# Exploring a minibinder for Armadillo repeat-containing protein 8

The target is Armadillo repeat-containing protein 8 from Rhabditida, possibly a single domain of it: MPQTLQASAGALQNLAACQFDPSVNVRACVRTEKGLPVLVELLRLHDDKVVCAVTTALRNLSLDQRNRELIGKYAMKDLVAKLPQAGQGCRDPSVSDATVGAVLGILFETVRHSADFTRNIHECGGTERLRSLASSYPVYSGRICKYASQVLWILV

The starting binder has 87 residues: RRRWELFFQEMQEFFQLFLRAKERRGRGLSSSSEEDELLAAFDRLFWRYFDNVDDDDDVSDDEMDRIMEAFEKIALGIREVARRDRR

Computed backbone of the complex, before any changes:
């Protein structure tokens, strides 16, 4: 079933890319209550192409308040798990920088609009991963370090 | 790219310094008006610098120097406040 899951993620990525135009807001039309369990399951795959497509779609969905609440409630643990583990400063070869960047974008959108998800991020170990990521240059790019610092600055 | 490395080293140190100051304030362990002003100044510089940079790290030497001078000035202030608060 990996090809079916991959095709579903690719279709979501294509839809998000086609609908990223600010004048067209497909984000409000997607019922994430039924789609979110599928997206969360896809995040757990060991195929970064799929995970990157899903995190990109979730980043776009996070621009809407209702979707942010659902993402914060149901997807936060799996999103934080895509960030490199705290410590050593080692890059996770199974997760692309694009996926890391998309996850940081989702976290930024969720924390800058509400403090409700700060505890969730902390309980998932996200604060520690963000601290490590913010100080990880040059293992991670300066841009990723900046985004991690942005999220961390809001969380503290 | 030794200059770029030094820039990121200093920026990370300034960020950690102010992050610790913000954490102490959030826990009620520190509440001077001088510290509040320094945290507000860092907050403004932090968002001005980082809010519009969502691509590469292409910062000119002159711009890098200006950014570092501004952060260094307020970092000296917060270090002095922290020193005075110790006993």
């Amino acid at each position: 079933m990996p090809q079916t899951l991959q095709a579903s993620a690719g279709a979501l990525q294509n839809l998000a890319a086609c609908q990223f135009d600010p004048s067209v807001n497909v984000r409000a039309c997607v019922r994430t209550e039924k789609g979110l369990p599928v997206l969360v399951e896809l995040l757990r795959l060991h195929d970064d192409k799929v995970v990157c497509a899903v995190t990109t779609a979730l980043r776009n969905l996070s621009l809407d308040q209702r979707n942010r609440e659902l993402i914060g409630k149901y997807a936060m643990k799996d999103l934080v798990a895509k960030l490199p583990q705290a410590g050593q400063g080692c890059r996770d070869p199974s997760v692309s920088d694009a996926t890391v960047g998309a996850v940081l974008g989702i976290l930024f959108e969720t924390v800058r609009h509400s403090a409700d998800f700060t505890r969730n991020i902390h309980e998932c170990g996200g604060t520690e991963r963000l601290r490590s990521l913010a100080s990880s240059y040059p293992v991670y790019s300066g841009r990723i370090c900046k985004y991690a610092s942005q999220v961390l600055w809001i969380l503290v | 790219r030794r200059r770029w490395e030094l820039f990121f080293q200093e920026m990370q140190e300034f960020f950690q310094l102010f992050l610790r100051a913000k954490e102490r304030r959030g826990r009620g362990l520190s509440s001077s008006s001088e510290e509040d002003e320094l945290l507000a100044a860092f907050d403004r510089l932090f968002w001005r610098y980082f809010d519009n940079v969502d691509d590469d790290d292409d910062v000119s030497d002159d711009e890098m120097d200006r950014i570092m001078e501004a952060f260094e000035k307020i970092a000296l202030g917060i270090r002095e406040v922290a020193r005075r608060d110790r006993r």

The site is a largely helical surface toward the end of the target sequence. The binder's first helix runs past target Tyr137, Ala134, Leu152 and Val156, while its second meets target Lys146, Gln150 and Phe108. Both touch target Trp153. Every residue numbered above 100 belongs to the target.

All structures and outcomes here are computed predictions, with no experimental measurement behind them. Each round makes one swap in the incumbent, the best design so far.

## 1. Leu39 to Ser

Leu39, on the binder's second helix, only grazes target Trp153. With serine, the design ranks far worse, and leucine stays. Ser39 has no lasting target contact. So small a loss hardly explains the result, although serine may weaken the helix or the binder's own hydrophobic packing.

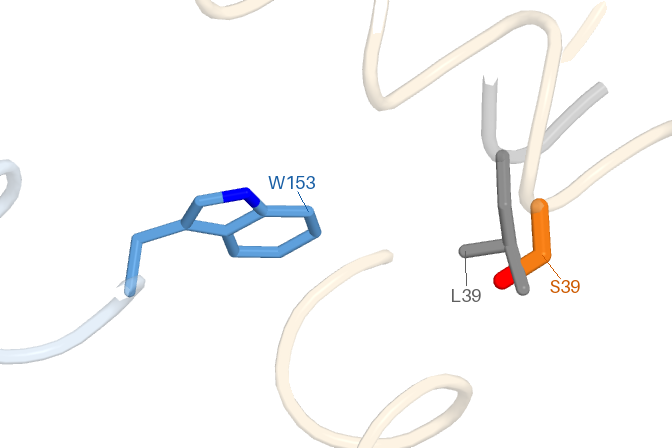
Binder Leu39 to Ser beside target Trp153, with the old side chain gray, the new one orange and the target blue. In every panel, a dashed line is a polar contact in that particular model; the text follows the consensus of the predictions, so the two can differ.

## 2. Asp43 to Glu

Asp43, on the second helix, hydrogen-bonds to target Trp153. The swap is predicted to be harmless but no improvement, so aspartate remains. Glu43 merely brushes Trp153, and binder Phe46 loses its packing on the target. New hydrogen bonds from binder Gln16 to Ser135 and from Lys22 to the Val156 backbone may compensate.

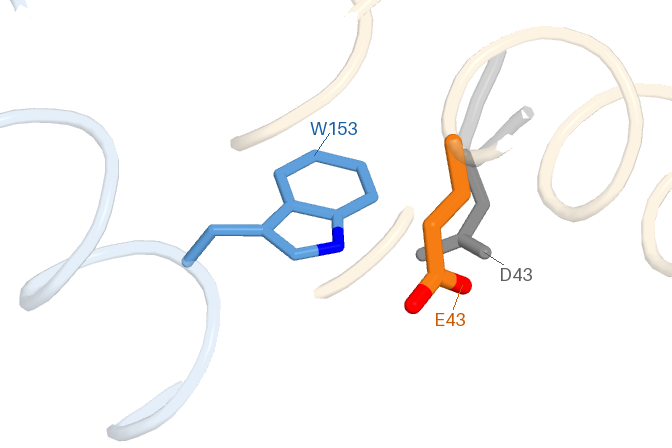
Binder Asp43 to Glu beside target Trp153.

## 3. Phe8 to Met

On the first helix, Phe8 rests against target Tyr137 and Gly142. Methionine is far superior by the score, and this design becomes the incumbent. Met8 touches the same two residues, while hydrogen bonds appear from binder Gln16 to Ser135 and from Asp54 to Tyr147. A flexible hydrophobic chain may fit here more easily than a rigid ring, letting the rest of the binder settle.

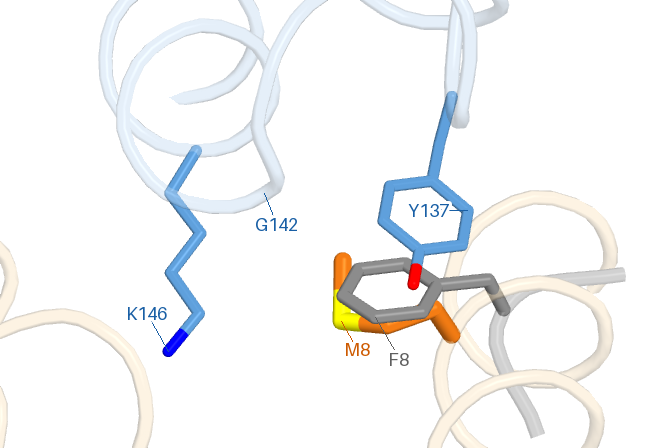
Binder Phe8 to Met with target Tyr137, Gly142 and Lys146.

## 4. Gln12 to Tyr

One helical turn along, Gln12 hydrogen-bonds to the backbone of target Ala134 and touches Ser135 and Tyr137. The variant ranks far worse and is discarded. Tyr12 lies against Ala134 without that bond, and binder Gln16 loses its bond to Ser135. The bulky ring probably cannot place a hydrogen-bond donor where the amide does.

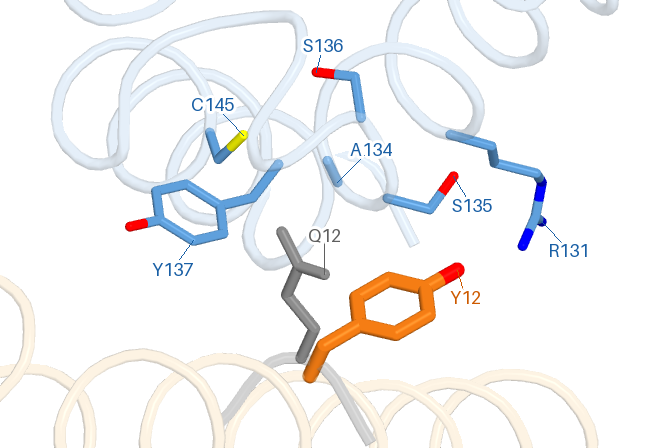
Binder Gln12 to Tyr among target residues including Ala134, Ser135 and Tyr137.

## 5. Tyr49 to Phe

In the incumbent, Tyr49 of the second helix leans on target Lys146. Removing its hydroxyl leaves the ranking about the same, and tyrosine is retained. Phe49 makes no consistent target contact, but Lys146 gains a salt bridge with binder Asp54 and a backbone hydrogen bond with Phe50. These alternative partners may offset the loss.

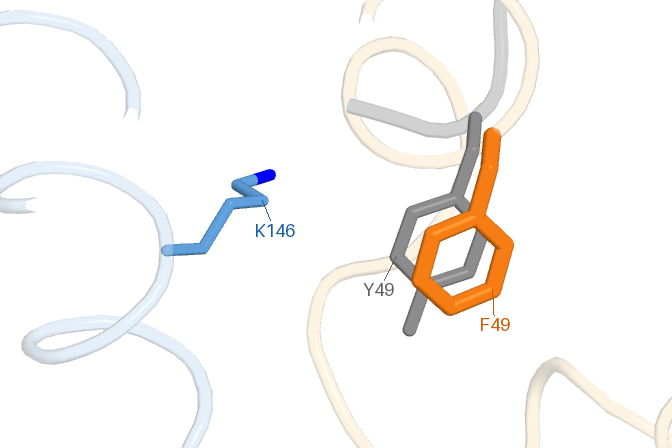
Binder Tyr49 to Phe near target Lys146.

## 6. Met8 to Thr

Met8, adopted in round 3, spans target Tyr137 and Gly142. Threonine is predicted to be very harmful, so methionine stays. Thr8 reaches only Tyr137, and the bond from binder Gln16 to Ser135 disappears. Threonine is probably too short, and its branched side chain is less suited to a helix. Taken with phenylalanine, this suggests that the position needs both reach and flexibility.

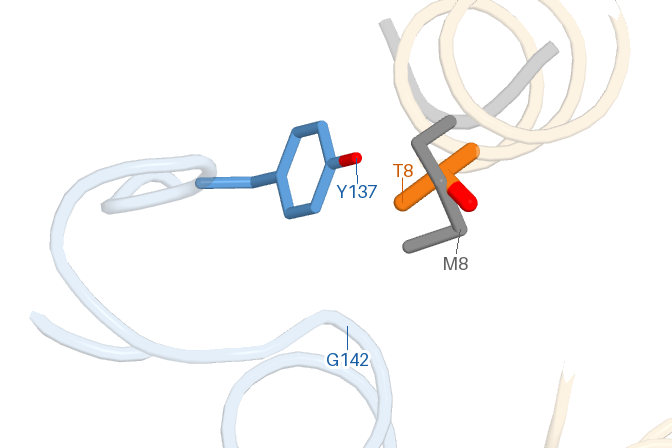
Binder Met8 to Thr with target Tyr137 and Gly142.

## 7. Asp43 to Ser

Asp43, the hydrogen-bond partner of target Trp153, now becomes smaller and neutral. The result is far inferior by the score and is dropped. Ser43 scarcely meets Trp153, and binder Met8, Phe46 and Trp47 each lose some packing. Glutamate also gives up the hydrogen bond, at no evident cost, so the negative charge it shares with aspartate may matter more than the bond.

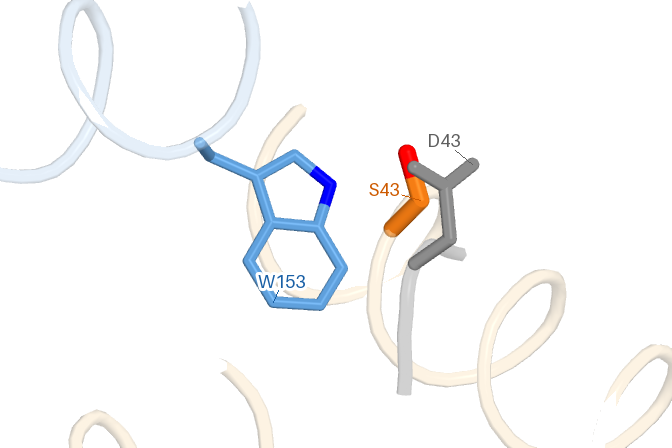
Binder Asp43 to Ser beside target Trp153.

## 8. Trp47 to Asn

Trp47, on the second helix, nestles against target Phe108, Gln150, Trp153 and Ile154. Asparagine ranks far worse, leaving the incumbent in place. The variant cannot be placed reliably on the target, so its contacts are unknown. A small polar amide presumably cannot cover this mostly hydrophobic patch as the broad indole ring does.

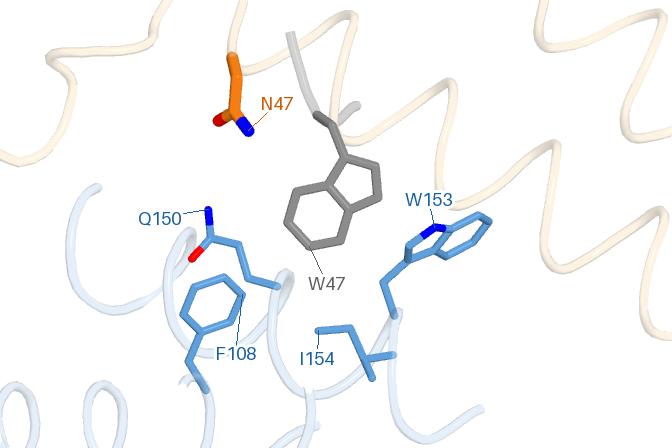
Binder Trp47 to Asn, laid onto the earlier design's pose, with target Phe108, Gln150, Trp153 and Ile154.

## 9. Trp47 to Ala

The same tryptophan, covering the same target patch, is trimmed to a methyl group. This swap is predicted to be very harmful and is not kept. Again no dependable binding arrangement emerges. Since alanine is nonpolar and favors helices, the likely problem with both replacements is the missing ring surface.

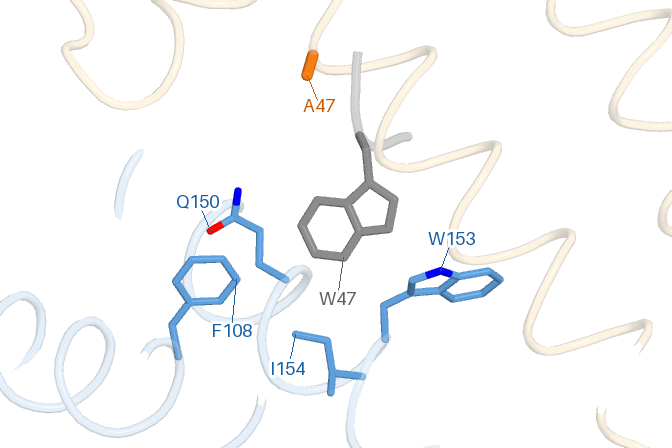
Binder Trp47 to Ala, overlaid on the earlier design's pose, with target Phe108, Gln150, Trp153 and Ile154.

## 10. Phe42 to Tyr

Phe42, also on the second helix, sits against target Trp153, and the swap adds a hydroxyl to its ring. By the score, tyrosine is far inferior, so phenylalanine remains. The predicted complex is too uncertain to read contacts from. One possibility is that the hydroxyl is forced into a tight, nonpolar space with no hydrogen-bond partner.

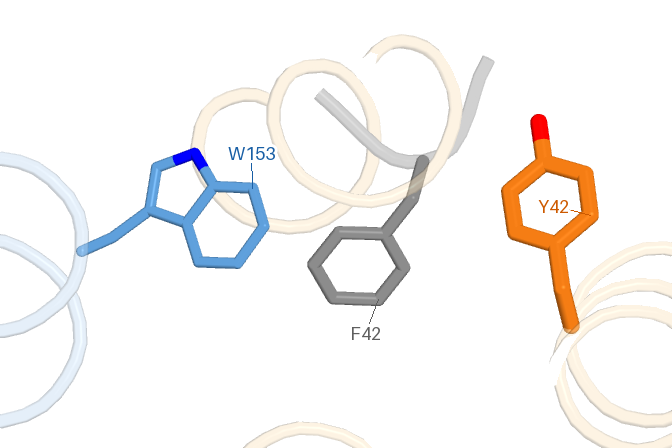
Binder Phe42 to Tyr, laid onto the earlier design's pose, beside target Trp153.

## 11. Phe50 to Gln

Toward the end of the second helix, Phe50 rests on target Gln150. Glutamine ranks better and joins Met8 in a new incumbent. Binder Gln50 touches both Lys146 and Gln150 and hydrogen-bonds to the latter, while Asp54 trades its bond to Tyr147 for a salt bridge with Lys146. An amide probably suits this polar part of the site better than a hydrophobic ring.

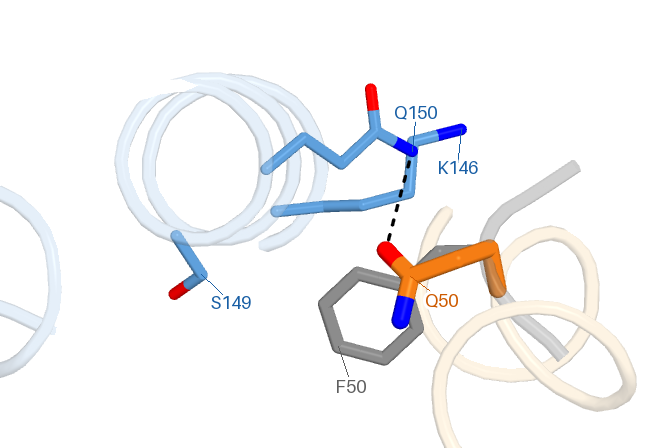
Binder Phe50 to Gln with target Lys146, Ser149 and Gln150.

## 12. Phe15 to Leu

From the first helix, Phe15 reaches target Ser149, Leu152 and Trp153. The leucine variant is inferior by the score and is set aside. Leu15 keeps only the Ser149 contact, although binder Leu19 now meets Trp153. Being hydrophobic is apparently not enough here without the ring's reach.

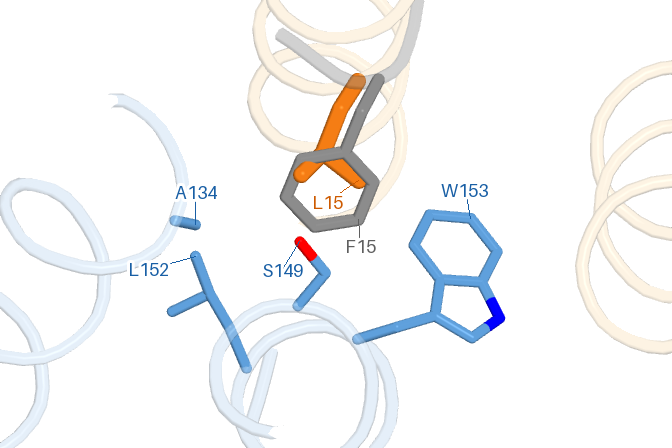
Binder Phe15 to Leu with target Ala134, Ser149, Leu152 and Trp153.

## 13. Asp51 to Ala

Asp51, on the second helix, forms a salt bridge with target Lys146. Alanine is predicted to be harmless, with no gain, and the incumbent stands. Ala51 just skims Lys146 and Gln150, and binder Gln50 loses its hydrogen bond. Binder Asp54 may be enough to pair with the lysine, and the gain in round 11 probably rests on more than the Gln50 bond.

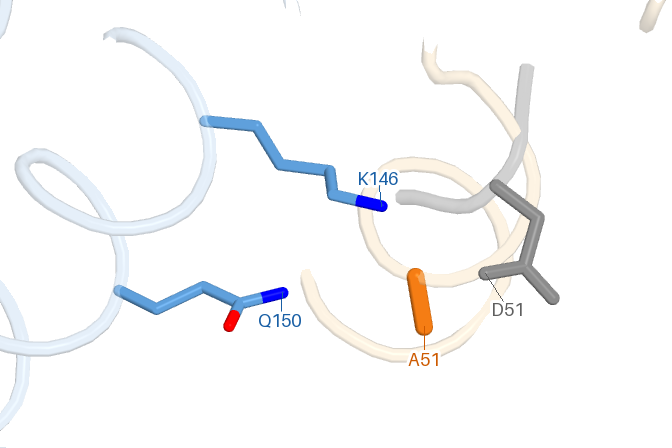
Binder Asp51 to Ala with target Lys146 and Gln150.

## 14. Trp47 to Asn

The swap from round 8 recurs, now with binder Gln50 nearby. Beforehand, Trp47 still contacts target Phe108, Gln150, Trp153 and Ile154. The variant ranks far worse and is rejected. It again has no trustworthy placement, suggesting that Gln50 cannot make up for the lost ring.

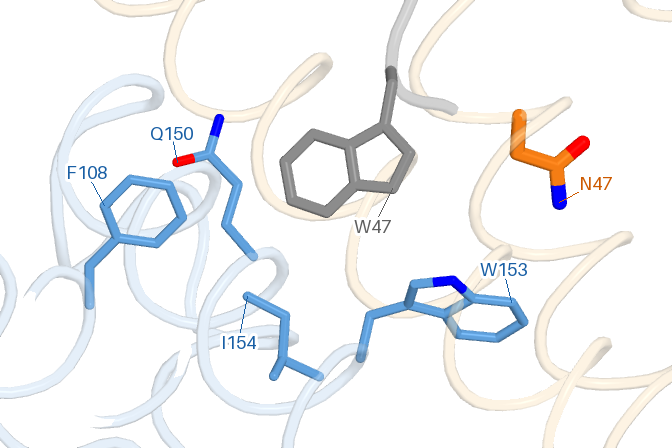
Binder Trp47 to Asn, overlaid on the earlier design's pose, with target Phe108, Gln150, Trp153 and Ile154.

## 15. Val53 to Thr

Val53, at the end of the second helix, lies against target Lys146. The two designs rank about level, so valine stays. Thr53 makes only glancing contact with Gly142 and Lys146. Threonine resembles valine in shape, and packing at this edge seems to contribute little.

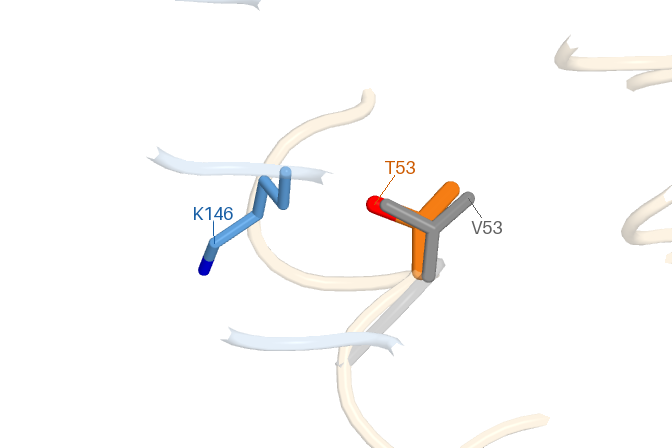
Binder Val53 to Thr near target Lys146.

## What the target wants

The best design overall carries Phe8 to Met and Phe50 to Gln. It ranks far better than the start, and its interface is confidently predicted.

Its sequence is: RRRWELFMQEMQEFFQLFLRAKERRGRGLSSSSEEDELLAAFDRLFWRYQDNVDDDDDVSDDEMDRIMEAFEKIALGIREVARRDRR

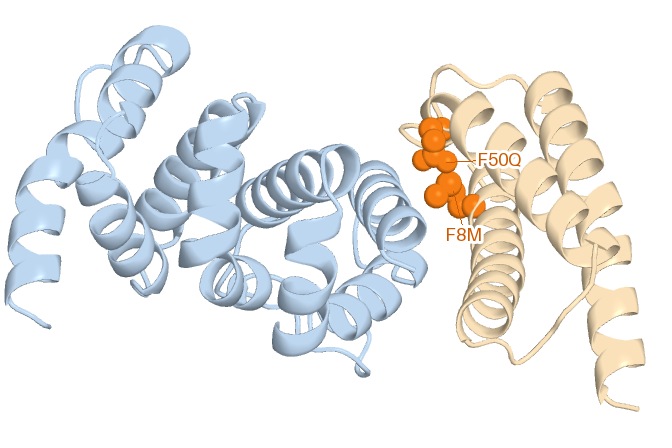
The final complex, with the target pale blue, the binder pale orange, and the changed side chains Met8 and Gln50 as orange spheres.

The predictions favor an aromatic cluster around target Trp153, built from binder Phe15, Phe18, Phe42, Phe46 and Trp47, though Phe18 and Phe46 are untested. They argue against shrinking Trp47 or Phe15 and against adding a hydroxyl at position 42. Nearby, they prefer leucine at 39 and either acidic residue at 43 to serine.

Beyond that cluster, the predictions favor slender, flexible side chains: methionine at 8 against target Tyr137, glutamine at 12 for the Ala134 backbone, and glutamine at 50 beside Lys146 and Gln150. The aromatic residues tried at these positions rank lower, as does short threonine at 8. Binder positions 49, 51 and 53, around target Lys146, each tolerate the one swap tried and appear to offer more freedom.